Researcher: The target is a DUF4288 domain-containing protein from Flavobacteriia.

Target sequence: MSANEKISNKKGNWYIAEIIEKREPFNNNKENDLRRVVTWGNFHLIKAESPKLAYEKAVKIGKDGEINFTNSDNVEMEYTFVGIADLIPIYEDNIEDGSELMWTNYGSISNRKSEKFVRTEEDILQNIKLKKD

Starting binder: MDEERSSEYLLQAGSDRYRAEVVTIVFEDGSAQVALRLYPLPGSGSSSSSREPRDFEFRFPAQGRTREEYDEAAMVHAAYLLRQE

Modelled complex:
């Protein structure tokens, strides 16, 4: 039972994994490598004693989430695991307010392109619903 | 204005089969809350113990998903959680 405060990461055993999944009809033409599939990247917090174990745990999470289901149109659909897009060790000794959890290096790009990554406060906040329940 | 909808699915996760009852509220901002109950079905390969329904509740941010896709995301998460047991 963890407190709702700080999480120690002094052992360096916390990671963030980006797990890729895809959604398509079960009977889709799998021979068509250019077929369109709905694709999601899901980010998972993982505790593991090594990067290799963290990777294995991320793969298991992805595989364990594979399902088949029949939708409202009586079409069999599937979600399948594609792979791991990234595994980032959390470097901060403590996970607390203001901790850096992950980073992305966008490389050397134009100033104009750099400035296009941002949104206004208004745009960002209008779609955030606070958890009150 | 929030829209609450209920749906039912035939779900397979590995060798286990379920009837999934899903109640989803999609909020005005596009986020969703999903309540999911899974009823084990006969003929599941590994269901030799309890036949009790399993309950899950998830909250999703606005992700551009349809209501049906939020239902589906909940089933994916439930399958993963069941396999962690």
């Amino acid at each position: 039972m963890s407190a709702n405060e700080k999480i120690s990461n002094k052992k360096g055993n916390w990671y963030i994994a980006e797990i890729i999944e895809k959604r398509e009809p079960f009977n889709n033409n799998k021979e068509n490598d250019l077929r369109r599939v709905v694709t999601w990247g899901n980010f998972h917090l993982i505790k593991a004693e090594s990067p290799k174990l963290a990777y294995e745990k991320a793969v298991k999470i992805g595989k364990d989430g594979e399902i088949n289901f029949t939708n409202s149109d009586n079409v069999e659909m599937e979600y399948t695991f594609v792979g791991i897009a990234d595994l980032i060790p959390i470097y901060e000794d403590n996970i607390e307010d203001g901790s850096e959890l992950m980073w992305t290096n966008y490389g050397s790009i134009s100033n104009r392109k750099s400035e296009k990554f941002v949104r206004t406060e208004e745009d960002i906040l209008q779609n955030i619903k606070l958890k009150k329940d | 204005m929030d829209e609450e909808r209920s749906s039912e699915y035939l779900l397979q996760a590995g060798s286990d089969r379920y009837r999934a009852e899903v109640v989803t509220i999609v909020f005005e901002d596009g986020s969703a809350q999903v309540a999911l109950r899974l009823y084990p079905l006969p003929g599941s390969g590994s269901s030799s113990s309890s036949r009790e329904p399993r309950d899950f509740e998830f909250r999703f941010p606005a992700q551009g998903r349809t209501r049906e896709e939020y239902d589906e995301a909940a089933m994916v998460h439930a399958a993963y959680l069941l396999r962690q047991e």

Modeller: All structures and binding outcomes here are computed predictions, with no measurements behind them.

Researcher: Do the binder replacements V76Y and Y80M compromise recognition of the target?

Modeller: Yes, predicted recognition suffers. On the binder's helix, Val76 nestles against target Gly65, Ile67 and Tyr79; tyrosine keeps Gly65 but trades the hydrophobic pair for Glu21, perhaps because it is too bulky. Position 80 leaves target Ile61 and Asp64 for His44. Either replacement could be responsible.

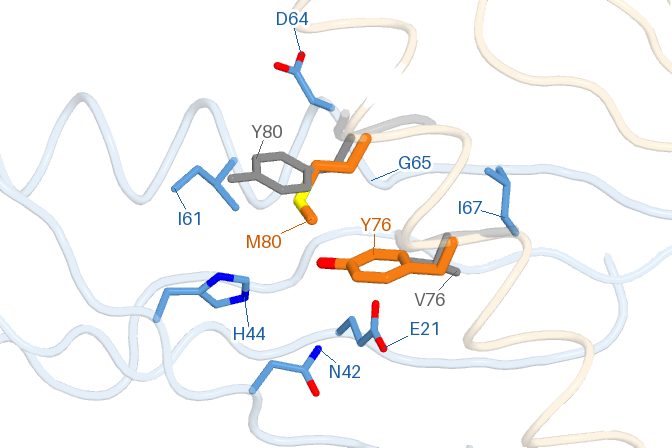
V76Y and Y80M near target Ile61, Asp64, Gly65 and Ile67, with old side chains gray, new ones orange and target residues blue. The close-ups each come from a single predicted structure, whose polar contacts are dashed; the text follows the consensus of the predictions, so the two can differ.

Researcher: L11A, Q12L and S31M: good idea or bad for binding?

Modeller: Bad; predicted binding drops sharply, leaving no reliable complex. In the binder's first strand, Leu11 covers target Ile67, and Gln12 pairs backbones with target Asn68. Alanine may cover too little, though its effect isn't isolated.

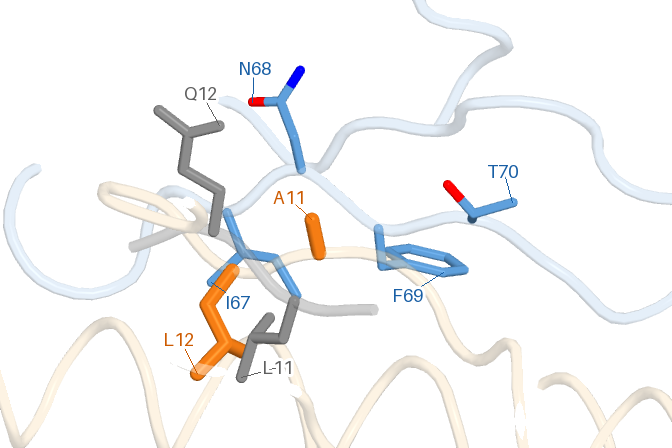
L11A and Q12L overlaid on the earlier pose, beside target Ile67 and Asn68.

Researcher: Would dropping Y9H with D29H mean missing a better binder?

Modeller: No, modelled binding is similar. Strand residue 9 trades packing against target Phe69 and Asn71 for a hydrogen bond to Thr70's backbone. Loop residue 29 still meets target Lys129.

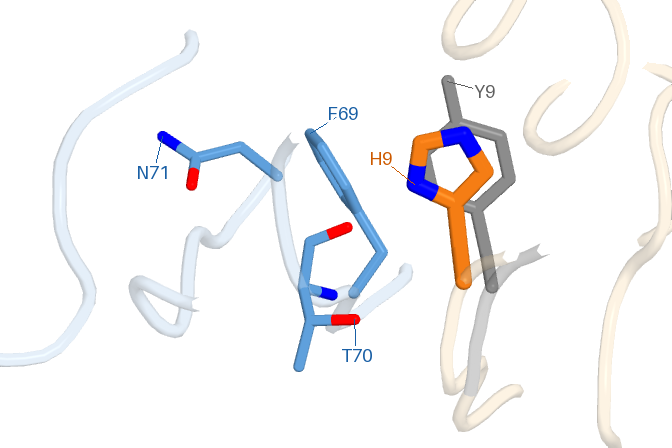
Y9H beside target Phe69, Thr70 and Asn71.

Researcher: Is it true that S31N, R65M and R83E leave binding unaffected?

Modeller: No, predicted binding plunges, and the binder's placement becomes uncertain. Originally, loop Arg65 touches target Trp40, and helix Arg83 touches target Asp64. Glutamate might repel that aspartate, but the other replacements could also matter.

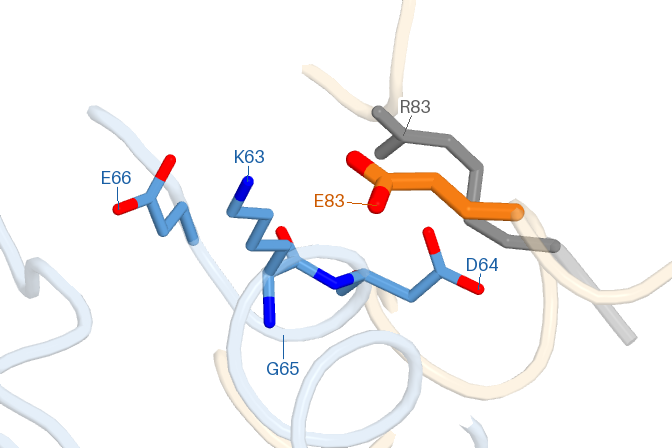
R83E overlaid on the earlier pose, near target Asp64 and Glu66.

Researcher: Assess whether Y80I with Q84N damages binding.

Modeller: It doesn't; predicted binding improves, making this the best design so far. Ile80 rests against target Asp64 and Gly65, giving up tyrosine's Ile61 contact and backbone bond to Asp64. Further along the helix, Asn84 hydrogen-bonds to target Lys60, which glutamine only grazes. Either could supply the gain.

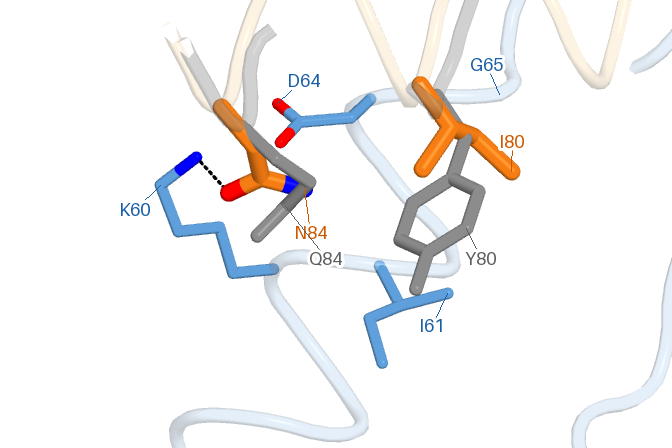
Y80I and Q84N beside target Lys60, Asp64 and Gly65.

Researcher: Building on that, do G43S, G45S and I80W compromise recognition?

Modeller: Yes, modelled recognition weakens. Neither loop position engages the target steadily, before or after. Trp80 recovers tyrosine's old contacts while Asn84 loses target Lys60, suggesting that a large ring suits this spot less well.

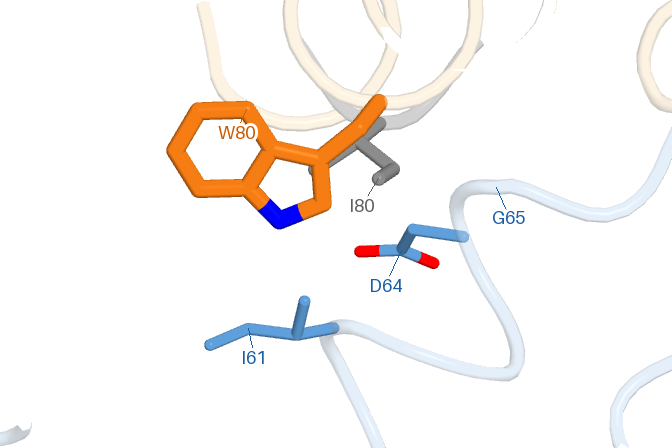
I80W beside target Ile61, Asp64 and Gly65.

Researcher: D29E, R59Q and E72V: good or bad for binding?

Modeller: Neither; predicted binding holds. On the helix, Val72 loses glutamate's salt bridge to target Arg23 and hydrogen bond to Tyr79, but keeps the packing. Binder Glu69 takes over the bridge, possibly compensating. Position 29 shifts from target Lys129 to Asn127, and position 59 stays peripheral.

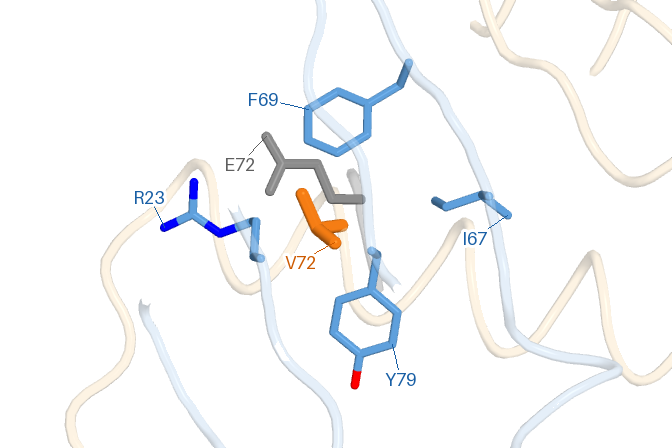
E72V beside target Arg23, Phe69 and Tyr79.

Researcher: Would skipping Q12R with R65Y mean overlooking a better binder?

Modeller: No, computed binding declines steeply. Arg12 keeps its backbone pairing and adds a salt bridge to target Glu76, while Tyr65 still meets target Trp40. Binder Arg83 loses a bond to target Lys63's backbone, but the contacts hardly explain such a fall.

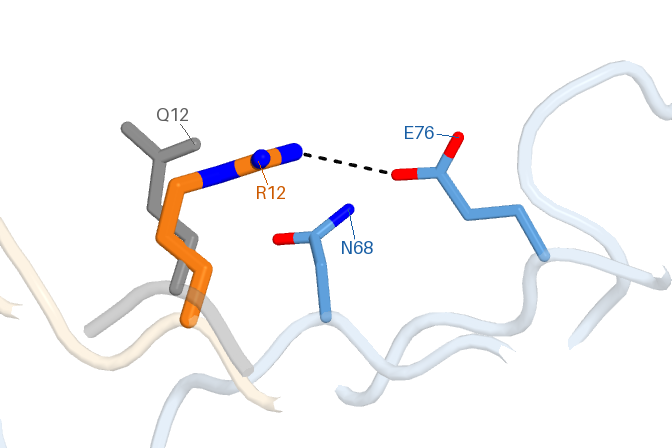
Q12R beside target Asn68 and Glu76.

Researcher: Would Q63M with E72I leave binding unaffected?

Modeller: Essentially yes, by prediction. Loop residues 63 and 65 let go of target Trp40, while binder Ile72 and Glu69 pick it up. Glu69 again replaces position 72's salt bridge to target Arg23, so gains may offset losses.

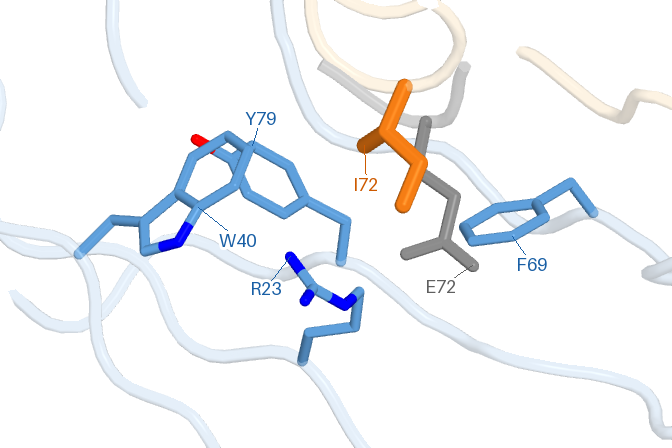
E72I beside target Arg23, Trp40 and Phe69.

Researcher: Assess whether L11V with Q63R damages binding.

Modeller: It doesn't; modelled binding is stable. Valine preserves leucine's hydrophobic contact with target Ile67. Position 63 leaves target Trp40 and brings a positive charge near target Arg119, without evident net cost.

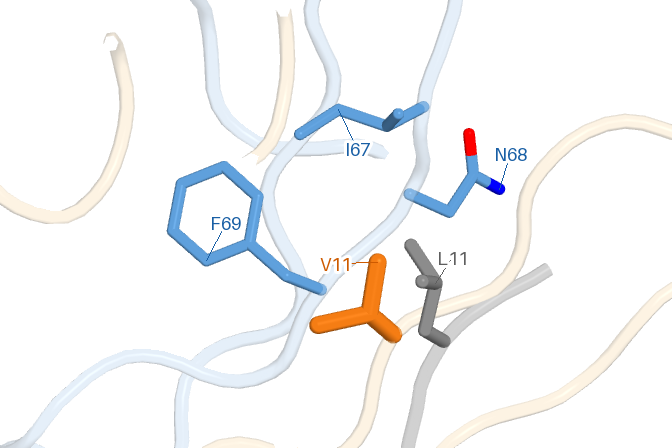
L11V beside target Ile67 and Phe69.

Researcher: Do Y9L and R65Y compromise recognition?

Modeller: Yes, severely in the prediction, and no dependable pose emerges. The original side chains touch target Phe69, Asn71 and Trp40. R65Y has now featured in two large losses, which casts suspicion on it without isolating it.

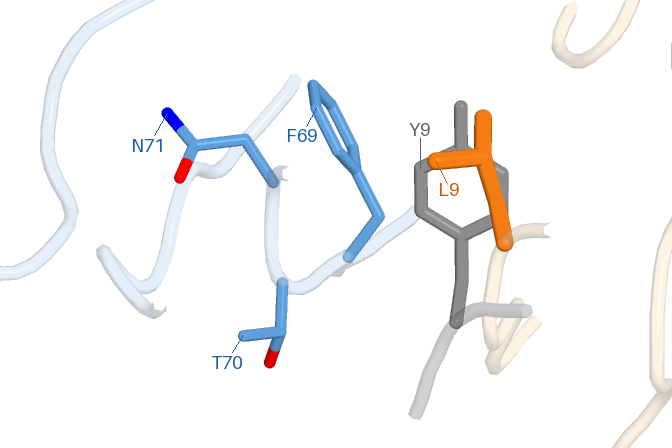
Y9L beside target Phe69 and Asn71.

Researcher: L11S with E72L: good idea or bad?

Modeller: Bad; expected affinity plummets, with no trustworthy complex to inspect. Since position 72 tolerates valine and isoleucine, the likelier cause is small, polar serine replacing the leucine against target Ile67.

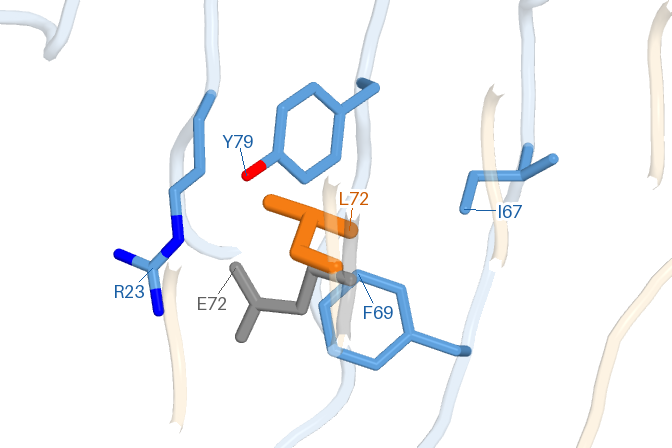
E72L overlaid on the earlier pose, near target Arg23, Phe69 and Tyr79.

Researcher: Would discarding D29S, E69A and M75K cost us a better binder?

Modeller: No, predicted binding is far weaker and the pose unresolved. Helix residue Met75 lies against target Phe69, where lysine's charge may be unwelcome. Binder Asp29's contact with target Lys129 and binder Glu69's glancing contacts are also at stake.

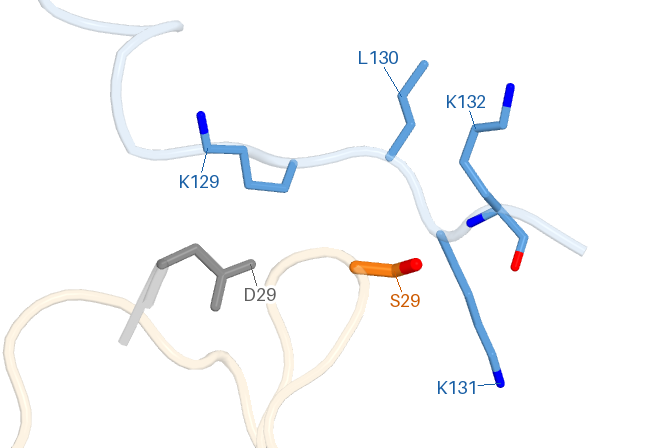
D29S overlaid on the earlier pose, near target Lys129 and Lys131.

Researcher: Is binding unaffected by E72M with A79D?

Modeller: No, computed binding falls heavily, without a convincing pose. Helix residue Ala79 skims target Asp64 and Ile67, so aspartate would face a like charge and a hydrophobic side chain. That seems likelier to hurt than methionine at 72.

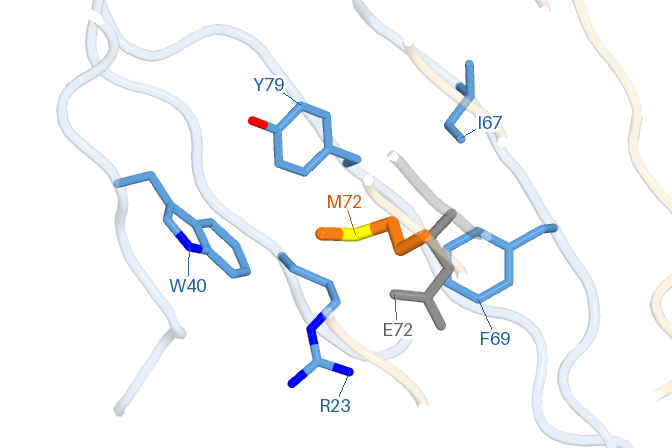
E72M beside target Arg23, Phe69 and Tyr79.

Researcher: Assess whether A13I with Q63S damages binding.

Modeller: It doesn't; predicted binding improves, and both carry forward. Strand residue Ile13 only brushes target Ile67, much like alanine, and Ser63 has less contact with target Trp40 than glutamine. Binder Arg83 switches a hydrogen bond from target Lys63's backbone to Glu66's. None of this clearly explains the gain.

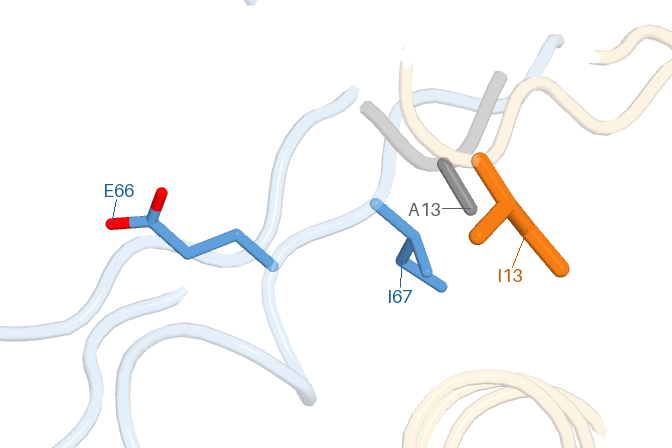
A13I beside target Glu66 and Ile67.

Researcher: Do Y9T and E72L compromise recognition?

Modeller: No, modelled recognition is about level. Position 9 trades target Asn71 for hydrogen bonds with Thr70. Leu72 loses glutamate's polar bonds but lies against target Trp40, Phe69 and Tyr79. That tolerance further implicates L11S in the earlier round.

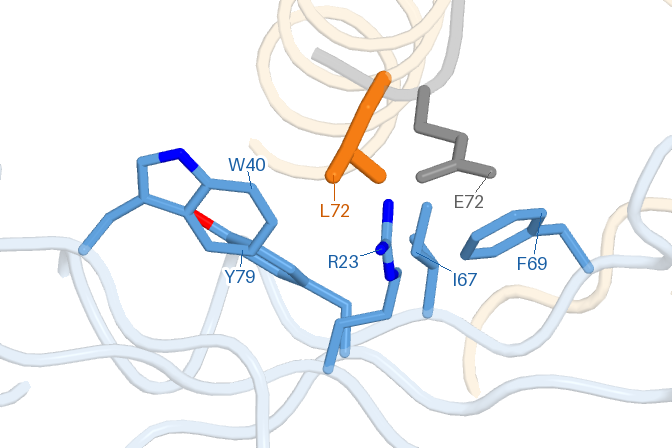
E72L beside target Trp40, Phe69 and Tyr79.

Researcher: Y70L, M75L and H77S: good or bad for binding?

Modeller: Good; predicted affinity rises, giving a new best design so far. Leu75 keeps methionine's contact with target Phe69, while helix positions 70 and 77 still make no lasting contact. Binder Leu10 gains packing against target Thr70, and binder Glu69 against target Trp40. The helix may sit better, but no single replacement can claim credit.

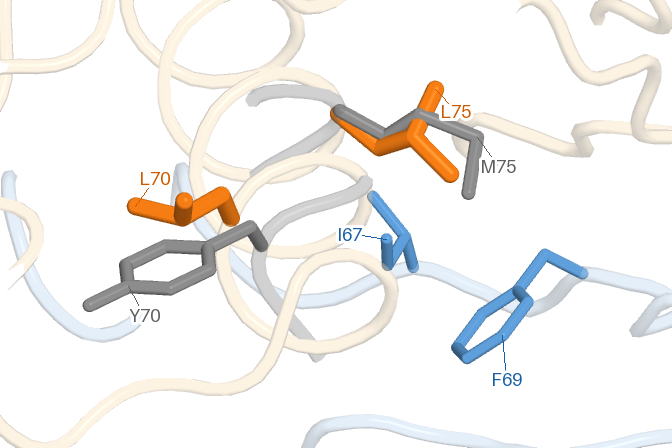
M75L and Y70L with target Ile67 and Phe69.

Researcher: Would leaving out E72Y with N84V mean missing a better binder?

Modeller: No, predicted binding declines greatly. Tyr72 keeps glutamate's packing partners without its polar bonds, and Val84 cannot hydrogen-bond to target Lys60 as asparagine does. The ring's bulk or the lost Lys60 bond could be responsible.

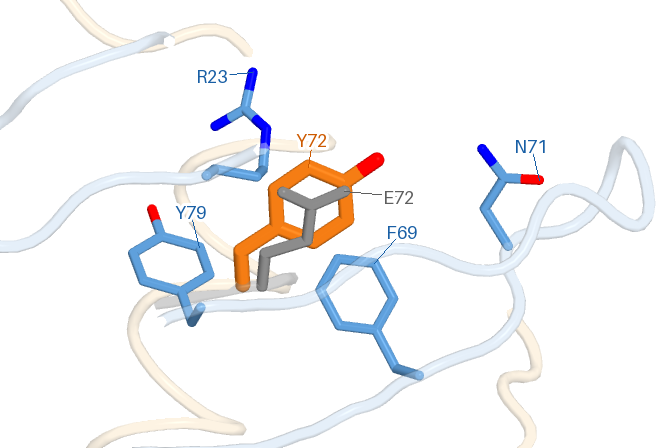
E72Y beside target Arg23, Phe69 and Tyr79.

Researcher: Is it true that Y9W, T66R and N84R leave binding unaffected?

Modeller: No, modelled binding drops sharply. Trp9 adds contact with target Phe69, but binder Leu75 loses it. Loop residue 66, previously uninvolved, brings positive charge near target Arg23, and position 84 again loses target Lys60. Each may contribute.

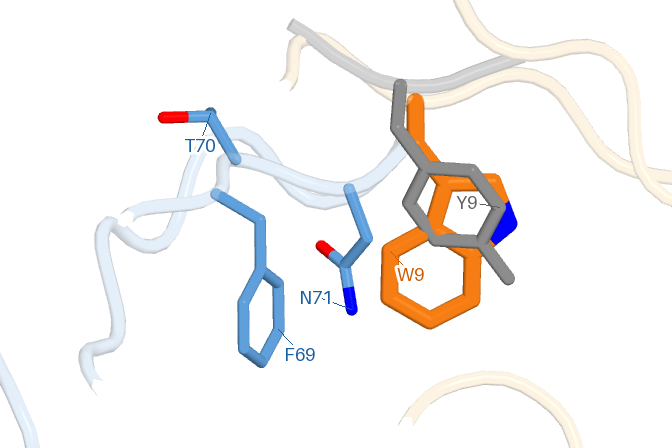
Y9W beside target Phe69 and Asn71.

Researcher: Which design is best overall?

Modeller: The one carrying A13I, Q63S, Y70L, M75L, H77S, Y80I and Q84N. It is predicted to bind far better than the start, with a confidently modelled interface.

Final sequence: MDEERSSEYLLQIGSDRYRAEVVTIVFEDGSAQVALRLYPLPGSGSSSSSREPRDFEFRFPASGRTREELDEAALVSAAILLRNE

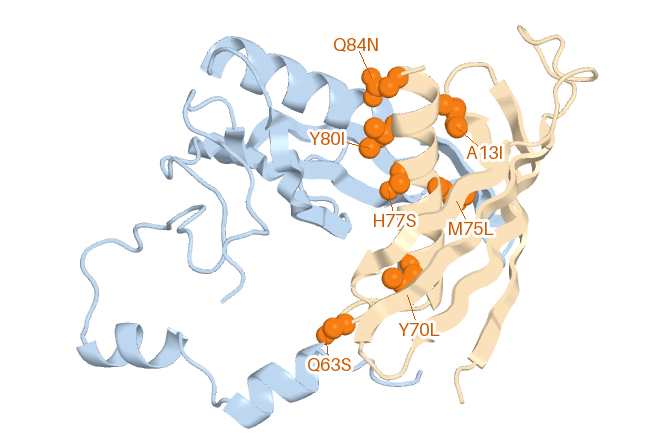
The final complex, target pale blue and binder pale orange, with side chains differing from the start as orange spheres.

Researcher: What does this target want from a binder?

Modeller: The predictions favor a strand whose residues 10 and 12 pair backbones with target Thr70 and Asn68, with leucine or valine at 11 covering target Ile67. On the helix, they favor aliphatic side chains: Leu75 against target Phe69, Val76 against target Ile67 and Tyr79, and Ile80 against target Asp64 and Gly65. Binder Arg83 and Asn84 add hydrogen bonds to the target's backbone and Lys60, respectively. Position 72 accepts glutamate, bridging to target Arg23, or valine, isoleucine or leucine.

They disfavor small residues at binder position 11, large rings at 76 or 80, lysine at 75, acids at 79 or 83, and replacing Arg65 or Asn84, although Arg65 makes no steady contact in the final complex. Because every round combines replacements, these preferences remain inferences.